Q: The target is an anti-sigma B factor antagonist from Gammaproteobacteria, with this sequence: MNEINNDREVMSFEGDMTIYTAESIKQDLFSEISKKKHIDVDLSDVSEFDTAGFQALIFGKKYASDSGIELRICGASEAVSEVFQLYGMSDVLESHHES

The starting binder is a nanobody, numbered sequentially rather than by an antibody scheme: QVQLVESGGGSVQAGGSLRLSCAASGNTDSIKAMGWFRQAPGKEREGVAALRVGVGPIYYADSVKGRFTVSLDNAKNTVYLQMNSLKPEDTALYYCAAVSGARVFVLSRPESYNYWGQGTQVTVSA

Backbone model:
């Protein structure tokens, strides 16, 4: 069994999560996942969000899961919510602040 | 620049309560998050409770969940820590801290915080 801490970290992103920042976002997520703590990602202050931002988050969730780390999205701006709705994944954003 | 001033520390018996305050001044519009950290003698500084300015999740260390409540009064730029059911292991120097200007930050991590108060002592006797 991997050494997984029950503590959860809250990681906040602000500004743009788009094609221009997607690689940086992935690197930030990989770095945080490597610390072996579960992560709540807060996107409440993300002003621009596109398909590349969405893909970076989905890739991050998959990578976390493969590492035994739960990555939850615990807050979302309207820009983020609209894209998740477009992909039919709005339930990823709902009712999971309680664990 | 942001200045942080803590108050409200003191001595209390186990089971008691204290309320810490931290007033922010200066360029407070740039503050993205505020929180409380503590350092007991011989230990590393650890996150206690923190929140974003505005709507967002609140961080609590597992050791304080259900006993401590962090809150923010935006009108006064003041963050509070209500500490109930205090235990001797809560004895520490408590620091207020703020995040300003960061695009990415982790609420529990001291490294995310670029402004710090001088600290206020909390002592809990058995």
């Amino acid at each position: 069994m991997n050494e997984i801490n029950n503590d959860r970290e809250v990681m906040s992103f602000e500004g743009d999560m788009t094609i221009y920042t997607a690689e940086s976002i992935k690197q930030d997520l990989f770095s945080e996942i490597s610390k072996k703590k579960h992560i709540d990602v807060d996107l409440s202050d993300v002003s621009e969000f596109d398909t590349a931002g969405f893909q970076a988050l989905i890739f991050g969730k998959k990578y976390a899961s493969d590492s035994g780390i739960e990555l939850r999205i615990c807050g979302a701006s309207e820009a983020v919510s609209e894209v998740f709705q477009l992909y039919g994944m709005s339930d990823v954003l709902e009712s999971h602040h309680e664990s | 620049q942001v200045q942080l001033v803590e108050s409200g520390g003191g001595s209390v018996q186990a089971g008691g309560s204290l309320r810490l305050s931290c007033a922010a001044s200066g360029n407070t519009d740039s503050i993205k998050a505020m929180g409380w950290f503590r350092q007991a003698p011989g230990k590393e500084r650890e996150g206690v409770a923190a929140l974003r300015v505005g709507v967002g999740p609140i961080y609590y260390a597992d050791s304080v969940k259900g006993r401590f409540t962090v809150s923010l009064d935006n009108a006064k730029n003041t963050v509070y820590l209500q500490m109930n059911s205090l235990k001797p292991e809560d004895t520490a120097l408590y620091y207020c801290a703020a995040v300003s200007g960061a695009r990415v930050f982790v609420l529990s991590r001291p490294e995310s915080y670029n402004y710090w108060g001088q600290g206020t002592q909390v002592t809990v006797s058995a």

A: All structures and outcomes here are computed predictions, with no experimental confirmation.

Q: Is the binder replacement L107D likely to harm binding?

A: Yes, it is predicted to be harmful. In CDR3, L107 rests against the target's V10, and their backbones share a hydrogen bond. With aspartate, the binder cannot be placed reliably, plausibly because a charged group makes a poor partner for a nonpolar valine. Leucine stays.

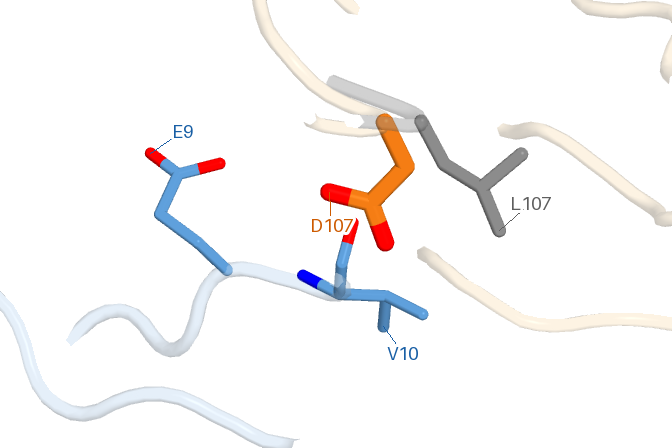
L107D is laid onto the earlier design's pose, with the old side chain gray, the new one orange, and target residues E9 and V10 blue. Dashes in these pictures mark polar contacts in a single prediction; the text goes by what most predictions agree on, which may be fewer bonds.

Q: Would a V106L variant lose grip on the target?

A: Yes, its predicted grip loosens. V106, also in CDR3, fits against the target's E9 and M11, whereas the leucine variant has no dependable binding pose. Both side chains are hydrophobic, so valine's compact, branched shape may be what matters. The starting design remains the best so far.

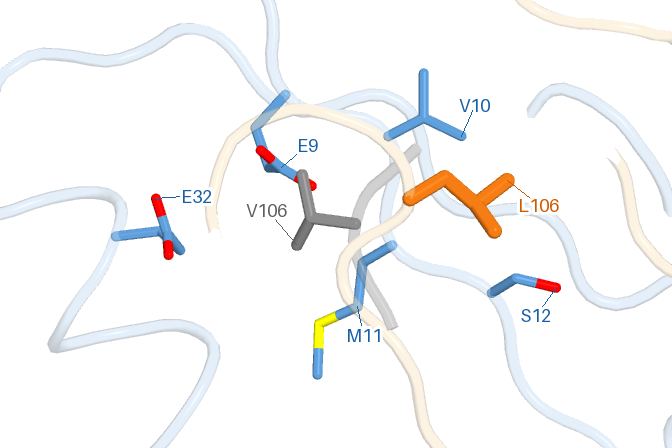
V106L is shown with target residues E9, V10, M11, S12 and E32.

Q: In which direction does R103N push binding?

A: Nowhere; predicted binding stays about level. CDR3's R103 makes a backbone hydrogen bond with the backbone of the target's E14, and asparagine preserves it. That bond apparently does not require an arginine side chain. With no gain, the replacement is not carried forward.

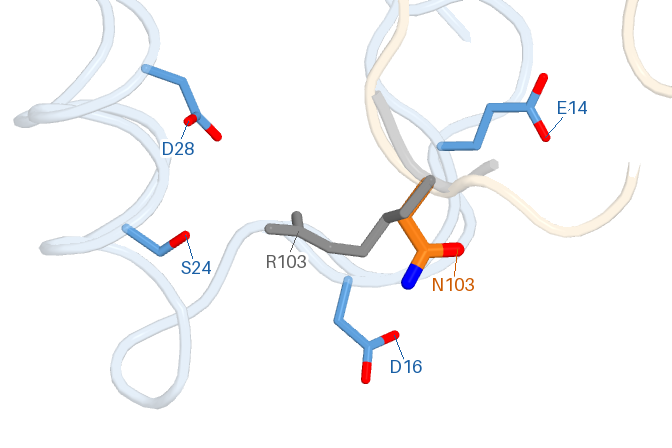
R103N is shown with target residues E14, D16, S24 and D28.

Q: Is R103F, at the same position, likely to be harmful?

A: Yes, it is expected to weaken binding. The earlier pose, with its backbone bond to the target's E14, gives way to an uncertain placement. Since asparagine is tolerated, losing the positive charge is an unlikely explanation. A bulky aromatic ring may instead fit poorly in these polar surroundings. Arginine stays.

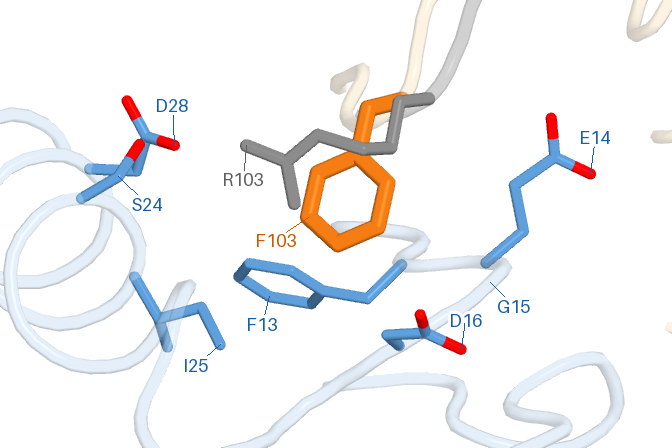
R103F is shown with target residues including F13, E14, S24 and D28.

Q: If the R109N variant were made, would it lose grip?

A: No, its modelled grip stays about the same. R109 in CDR3 forms salt bridges with the target's E9 and E32, but also lies against the target's positively charged K35. Asparagine only grazes K35. Losing attraction and repulsion together may roughly cancel out, and the replacement is not kept.

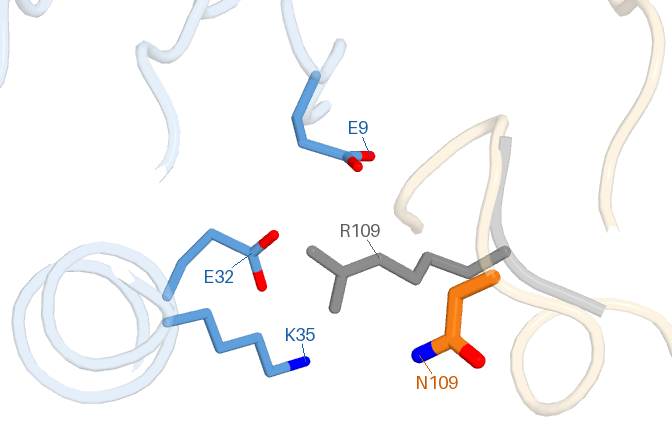
R109N is shown with target residues E9, E32 and K35.

Q: Which way does S108A move binding?

A: Neither way, by the prediction. S108 in CDR3 hydrogen-bonds to the target's E9, while alanine has no hydroxyl and makes only faint contact there. The bond seems to add little in this design, perhaps because water can satisfy the glutamate just as well. The starting design is still the best so far.

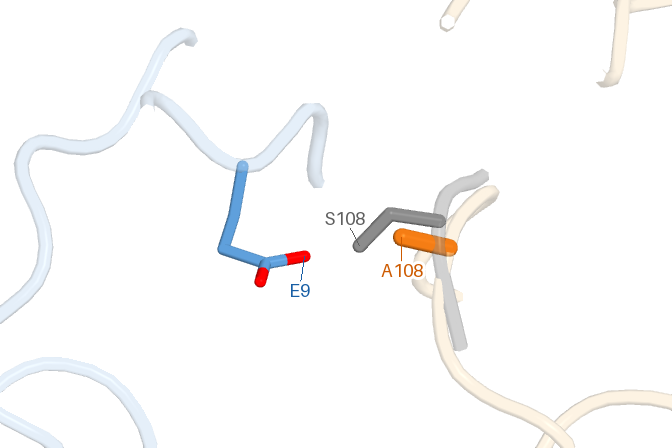
S108A is shown beside target residue E9.

Q: Are V55K and A102G together likely to be harmful?

A: No, the pair is predicted to be beneficial. In CDR2, V55 has no consistent target contact, while lysine just reaches the target's D42. In CDR3, position 102 brushes the target's E14 as either alanine or glycine. Lysine may suit the acidic surface, and glycine may let the loop adjust, but these light contacts explain little and neither replacement can be credited alone. Both enter the best design so far.

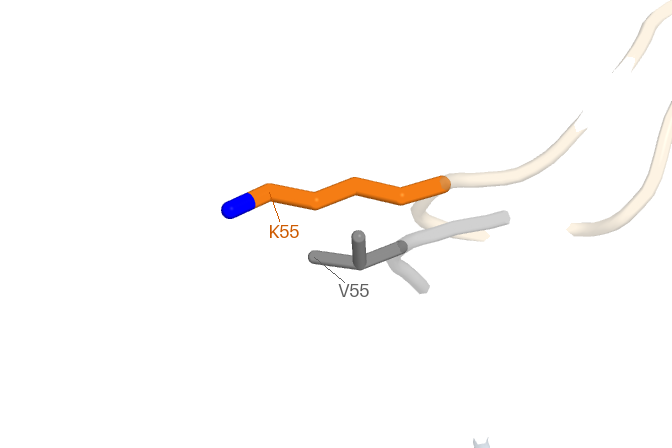
V55K is shown with no target residue close enough to be drawn.

Q: Would adding R109E to that design loosen its grip?

A: No, its predicted grip tightens. In this design, R109 forms a salt bridge with the target's E32 and sits near the like-charged K35. Glutamate reverses the arrangement, pairing with K35 while lying near the target's acidic E9 and E32. Elsewhere, binder R52 gains a salt bridge with target E14, and binder Y59 settles against target R8. The K35 pairing and these additions may together outweigh the repulsion. R109E is carried forward.

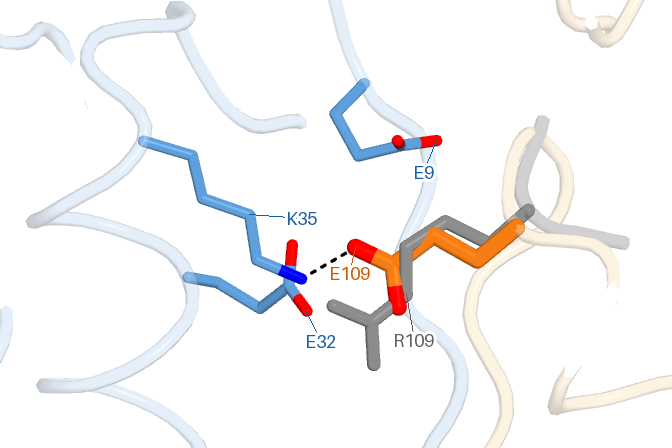
R109E is shown with target residues E9, E32 and K35.

Q: In which direction do I58V and E109I together push binding?

A: Sharply downward, in the prediction. I58 in CDR2 only skims the target's V10, and valine makes no lasting contact. Isoleucine at 109 gives up the salt bridge with the target's K35 for a glancing touch. Binder Y59 also loses its packing with target R8, as does binder V104 with target M11. The missing charge pair is a plausible contributor, though the two replacements cannot be separated. Neither is kept.

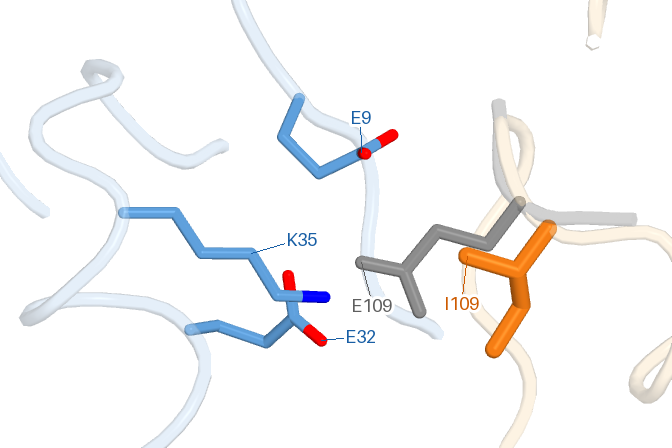
E109I is shown with target residues E9, E32 and K35.

Q: Is P57Y combined with V106S likely to be harmful?

A: Yes, the predicted harm is large. P57 in CDR2 lies against the target's V10 and D42, whereas tyrosine meets its C74 instead. V106 nestles among the target's E9, M11 and E32, while serine offers only a hydrogen bond to E32. Binder Y59, D62 and F105 also lose contacts with target R8, D7 and E14, respectively. The new interactions seem a poor trade for the lost packing, but either replacement could be responsible. Both are dropped.

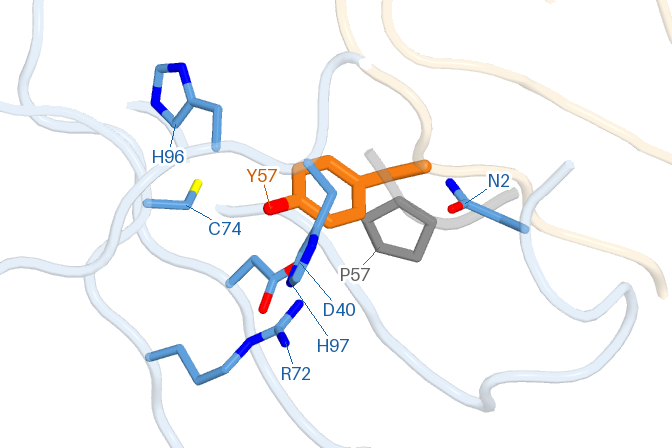
P57Y is shown with the old binder laid onto the new pose, near target residues including D40, R72 and C74.

Q: Would a variant with V106Y alone lose grip?

A: Yes, its modelled grip loosens greatly. Tyrosine hydrogen-bonds to the target's E9 and leans on E9 and K37, but valine's contacts with target M11 and E32 are gone, and the binder adopts a different pose. Together with V106L, this suggests a site with little room for anything larger than valine, which stays.

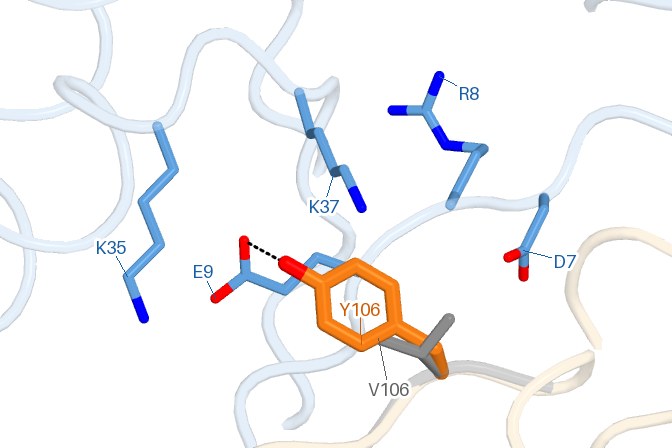
V106Y is shown with the old binder laid onto the new pose, near target residues including E9, K35 and K37.

Q: Which way does Y59H push binding?

A: Downward, according to the prediction. Y59 in CDR2 lies along the target's R8 and E9, while histidine hardly reaches R8. The smaller ring probably covers this stretch less well. A new contact between binder R103 and target T21 apparently does not compensate, so tyrosine is retained.

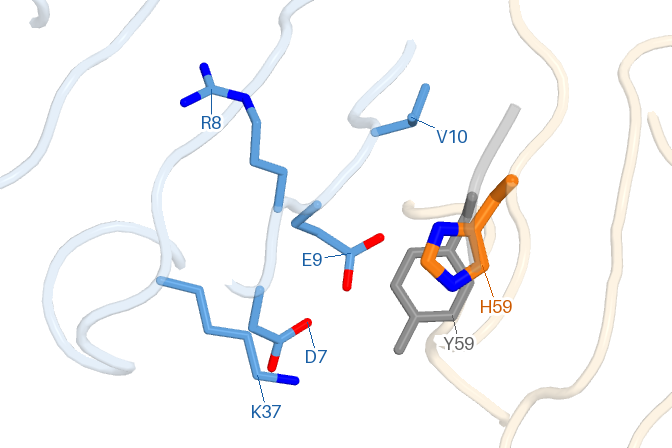
Y59H is shown with target residues D7, R8, E9, V10 and K37.

Q: Is P57L likely to be harmful to binding?

A: No, it is predicted to be strongly beneficial. Leucine contacts the same target residues as proline, V10 and D42. Nearby, binder K55 gains a hydrogen bond to target S44, while binder R52 loses its packing against D42. Those changes do not fully explain so large a gain. Leucine may fill the space better, or removing proline's backbone constraint may let CDR2 settle. This variant becomes the best design so far.

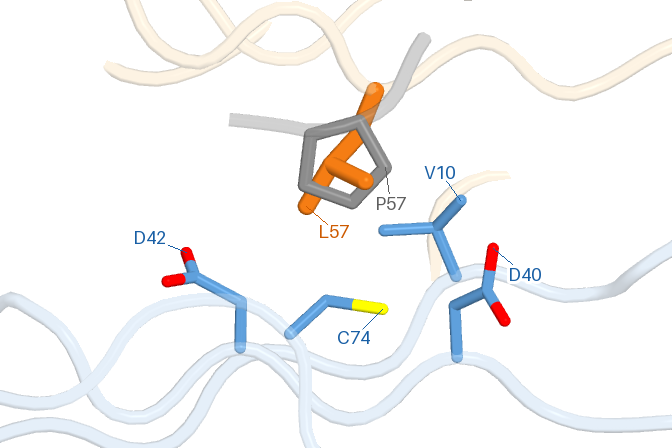
P57L is shown with target residues V10, D40, D42 and C74.

Q: If S108L were added, would the binder lose grip?

A: Yes, its computed grip becomes much looser. S108 hydrogen-bonds to the target's E9 through both backbone and side chain. Leucine keeps the backbone bond and presses against E9. CDR2 contacts change too: K55 loses its bond to target S44, L57 leaves target V10, and Y59 trades its bond to target D7 for contacts with target V10 and D40. Since alanine is tolerated in the starting design, leucine's bulk is a likelier cause than the missing hydroxyl. Serine stays.

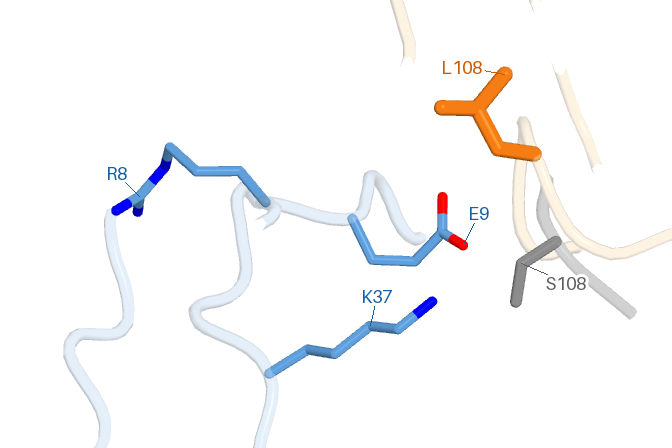
S108L is shown with target residues R8, E9 and K37.

Q: In which direction do Y59R and V106A together push binding?

A: Predicted binding falls steeply. Y59 hydrogen-bonds to the target's D7 and covers D7, R8 and E9. Arginine forms a salt bridge with D7 but loses that packing and approaches the target's like-charged K37. Alanine at 106 keeps contact with target E9 but no longer reaches M11 or E32, and binder V104 also loses target M11. Added contacts from binder D62, L107 and E109 do not rescue the variant. Poorer packing at either position may be the cause, and neither replacement is kept.

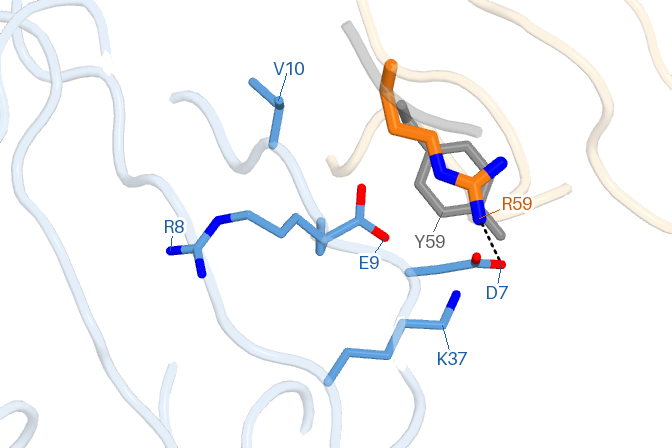
Y59R is shown with target residues D7, R8, E9, V10 and K37.

Q: Are R103P and F105R together likely to be harmful?

A: Yes, they are expected to weaken binding greatly. In this design, R103 has its backbone bond to the target's E14 and a salt bridge with the target's D28. Proline, lacking both a backbone NH and a charge, merely rests on E14. F105 in CDR3 lies over the target's S12 and E14. Arginine there keeps the backbone pairing with S12, but turns to target M11 and F13 and bridges to D28. Binder V104 loses M11 and F13, and binder K55 loses its packing with target S44. The pair may disturb how CDR3 lines up with the target's strand, though neither replacement is isolated. Both are discarded.

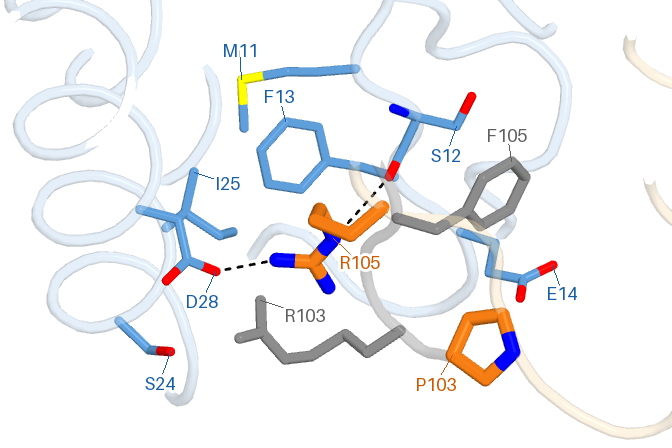
F105R and R103P are shown with target residues including M11, S12, F13, E14 and D28.

Q: Which design is best overall?

A: The one carrying V55K, P57L, A102G and R109E. It is predicted to bind far better than the start, and its interface is modelled with confidence. Its sequence is: QVQLVESGGGSVQAGGSLRLSCAASGNTDSIKAMGWFRQAPGKEREGVAALRVGKGLIYYADSVKGRFTVSLDNAKNTVYLQMNSLKPEDTALYYCAAVSGGRVFVLSEPESYNYWGQGTQVTVSA

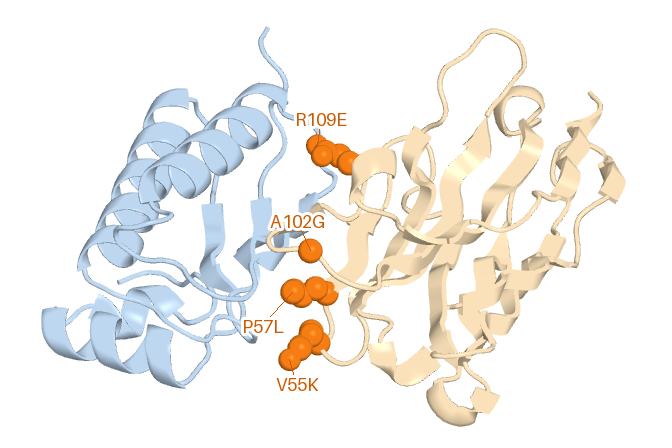
The whole final complex is shown with the target pale blue, the binder pale orange, and side chains that differ from the start as orange spheres.

Q: What does this target want from a binder?

A: The predictions favor a CDR3 that runs along the target's strand from E9 to F13 and on to E14. Binder R103, F105 and L107 pair backbone to backbone with target E14, S12 and V10. Between them, binder V104 covers target M11 and F13, and V106 fits among target E9, M11 and E32. The favored side chains are hydrophobic from 104 to 107, with valine in particular at 106, polar at 103 and small at 108. Glutamate is preferred at 109, facing target K35.

In CDR2, the predictions favor leucine at 57 against target V10 and D42, and tyrosine at 59 along target D7 to E9. Positive side chains complement the target's acidic patch: binder K32 pairs with E14, R52 with E14, D42 and D45, and K55 with D45, although K55's benefit is seen only together with G102.

They disfavor a negative charge at 107, extra bulk at 106 or 108, phenylalanine at 103 and histidine at 59. Shrinking 106, or putting tyrosine at 57, arginine at 59 or 105, proline at 103 or isoleucine at 109, also looks risky, though that evidence comes only from paired replacements. Across these variants, a new hydrogen bond or salt bridge does not improve predicted binding when it comes at the cost of packing along the target's strand.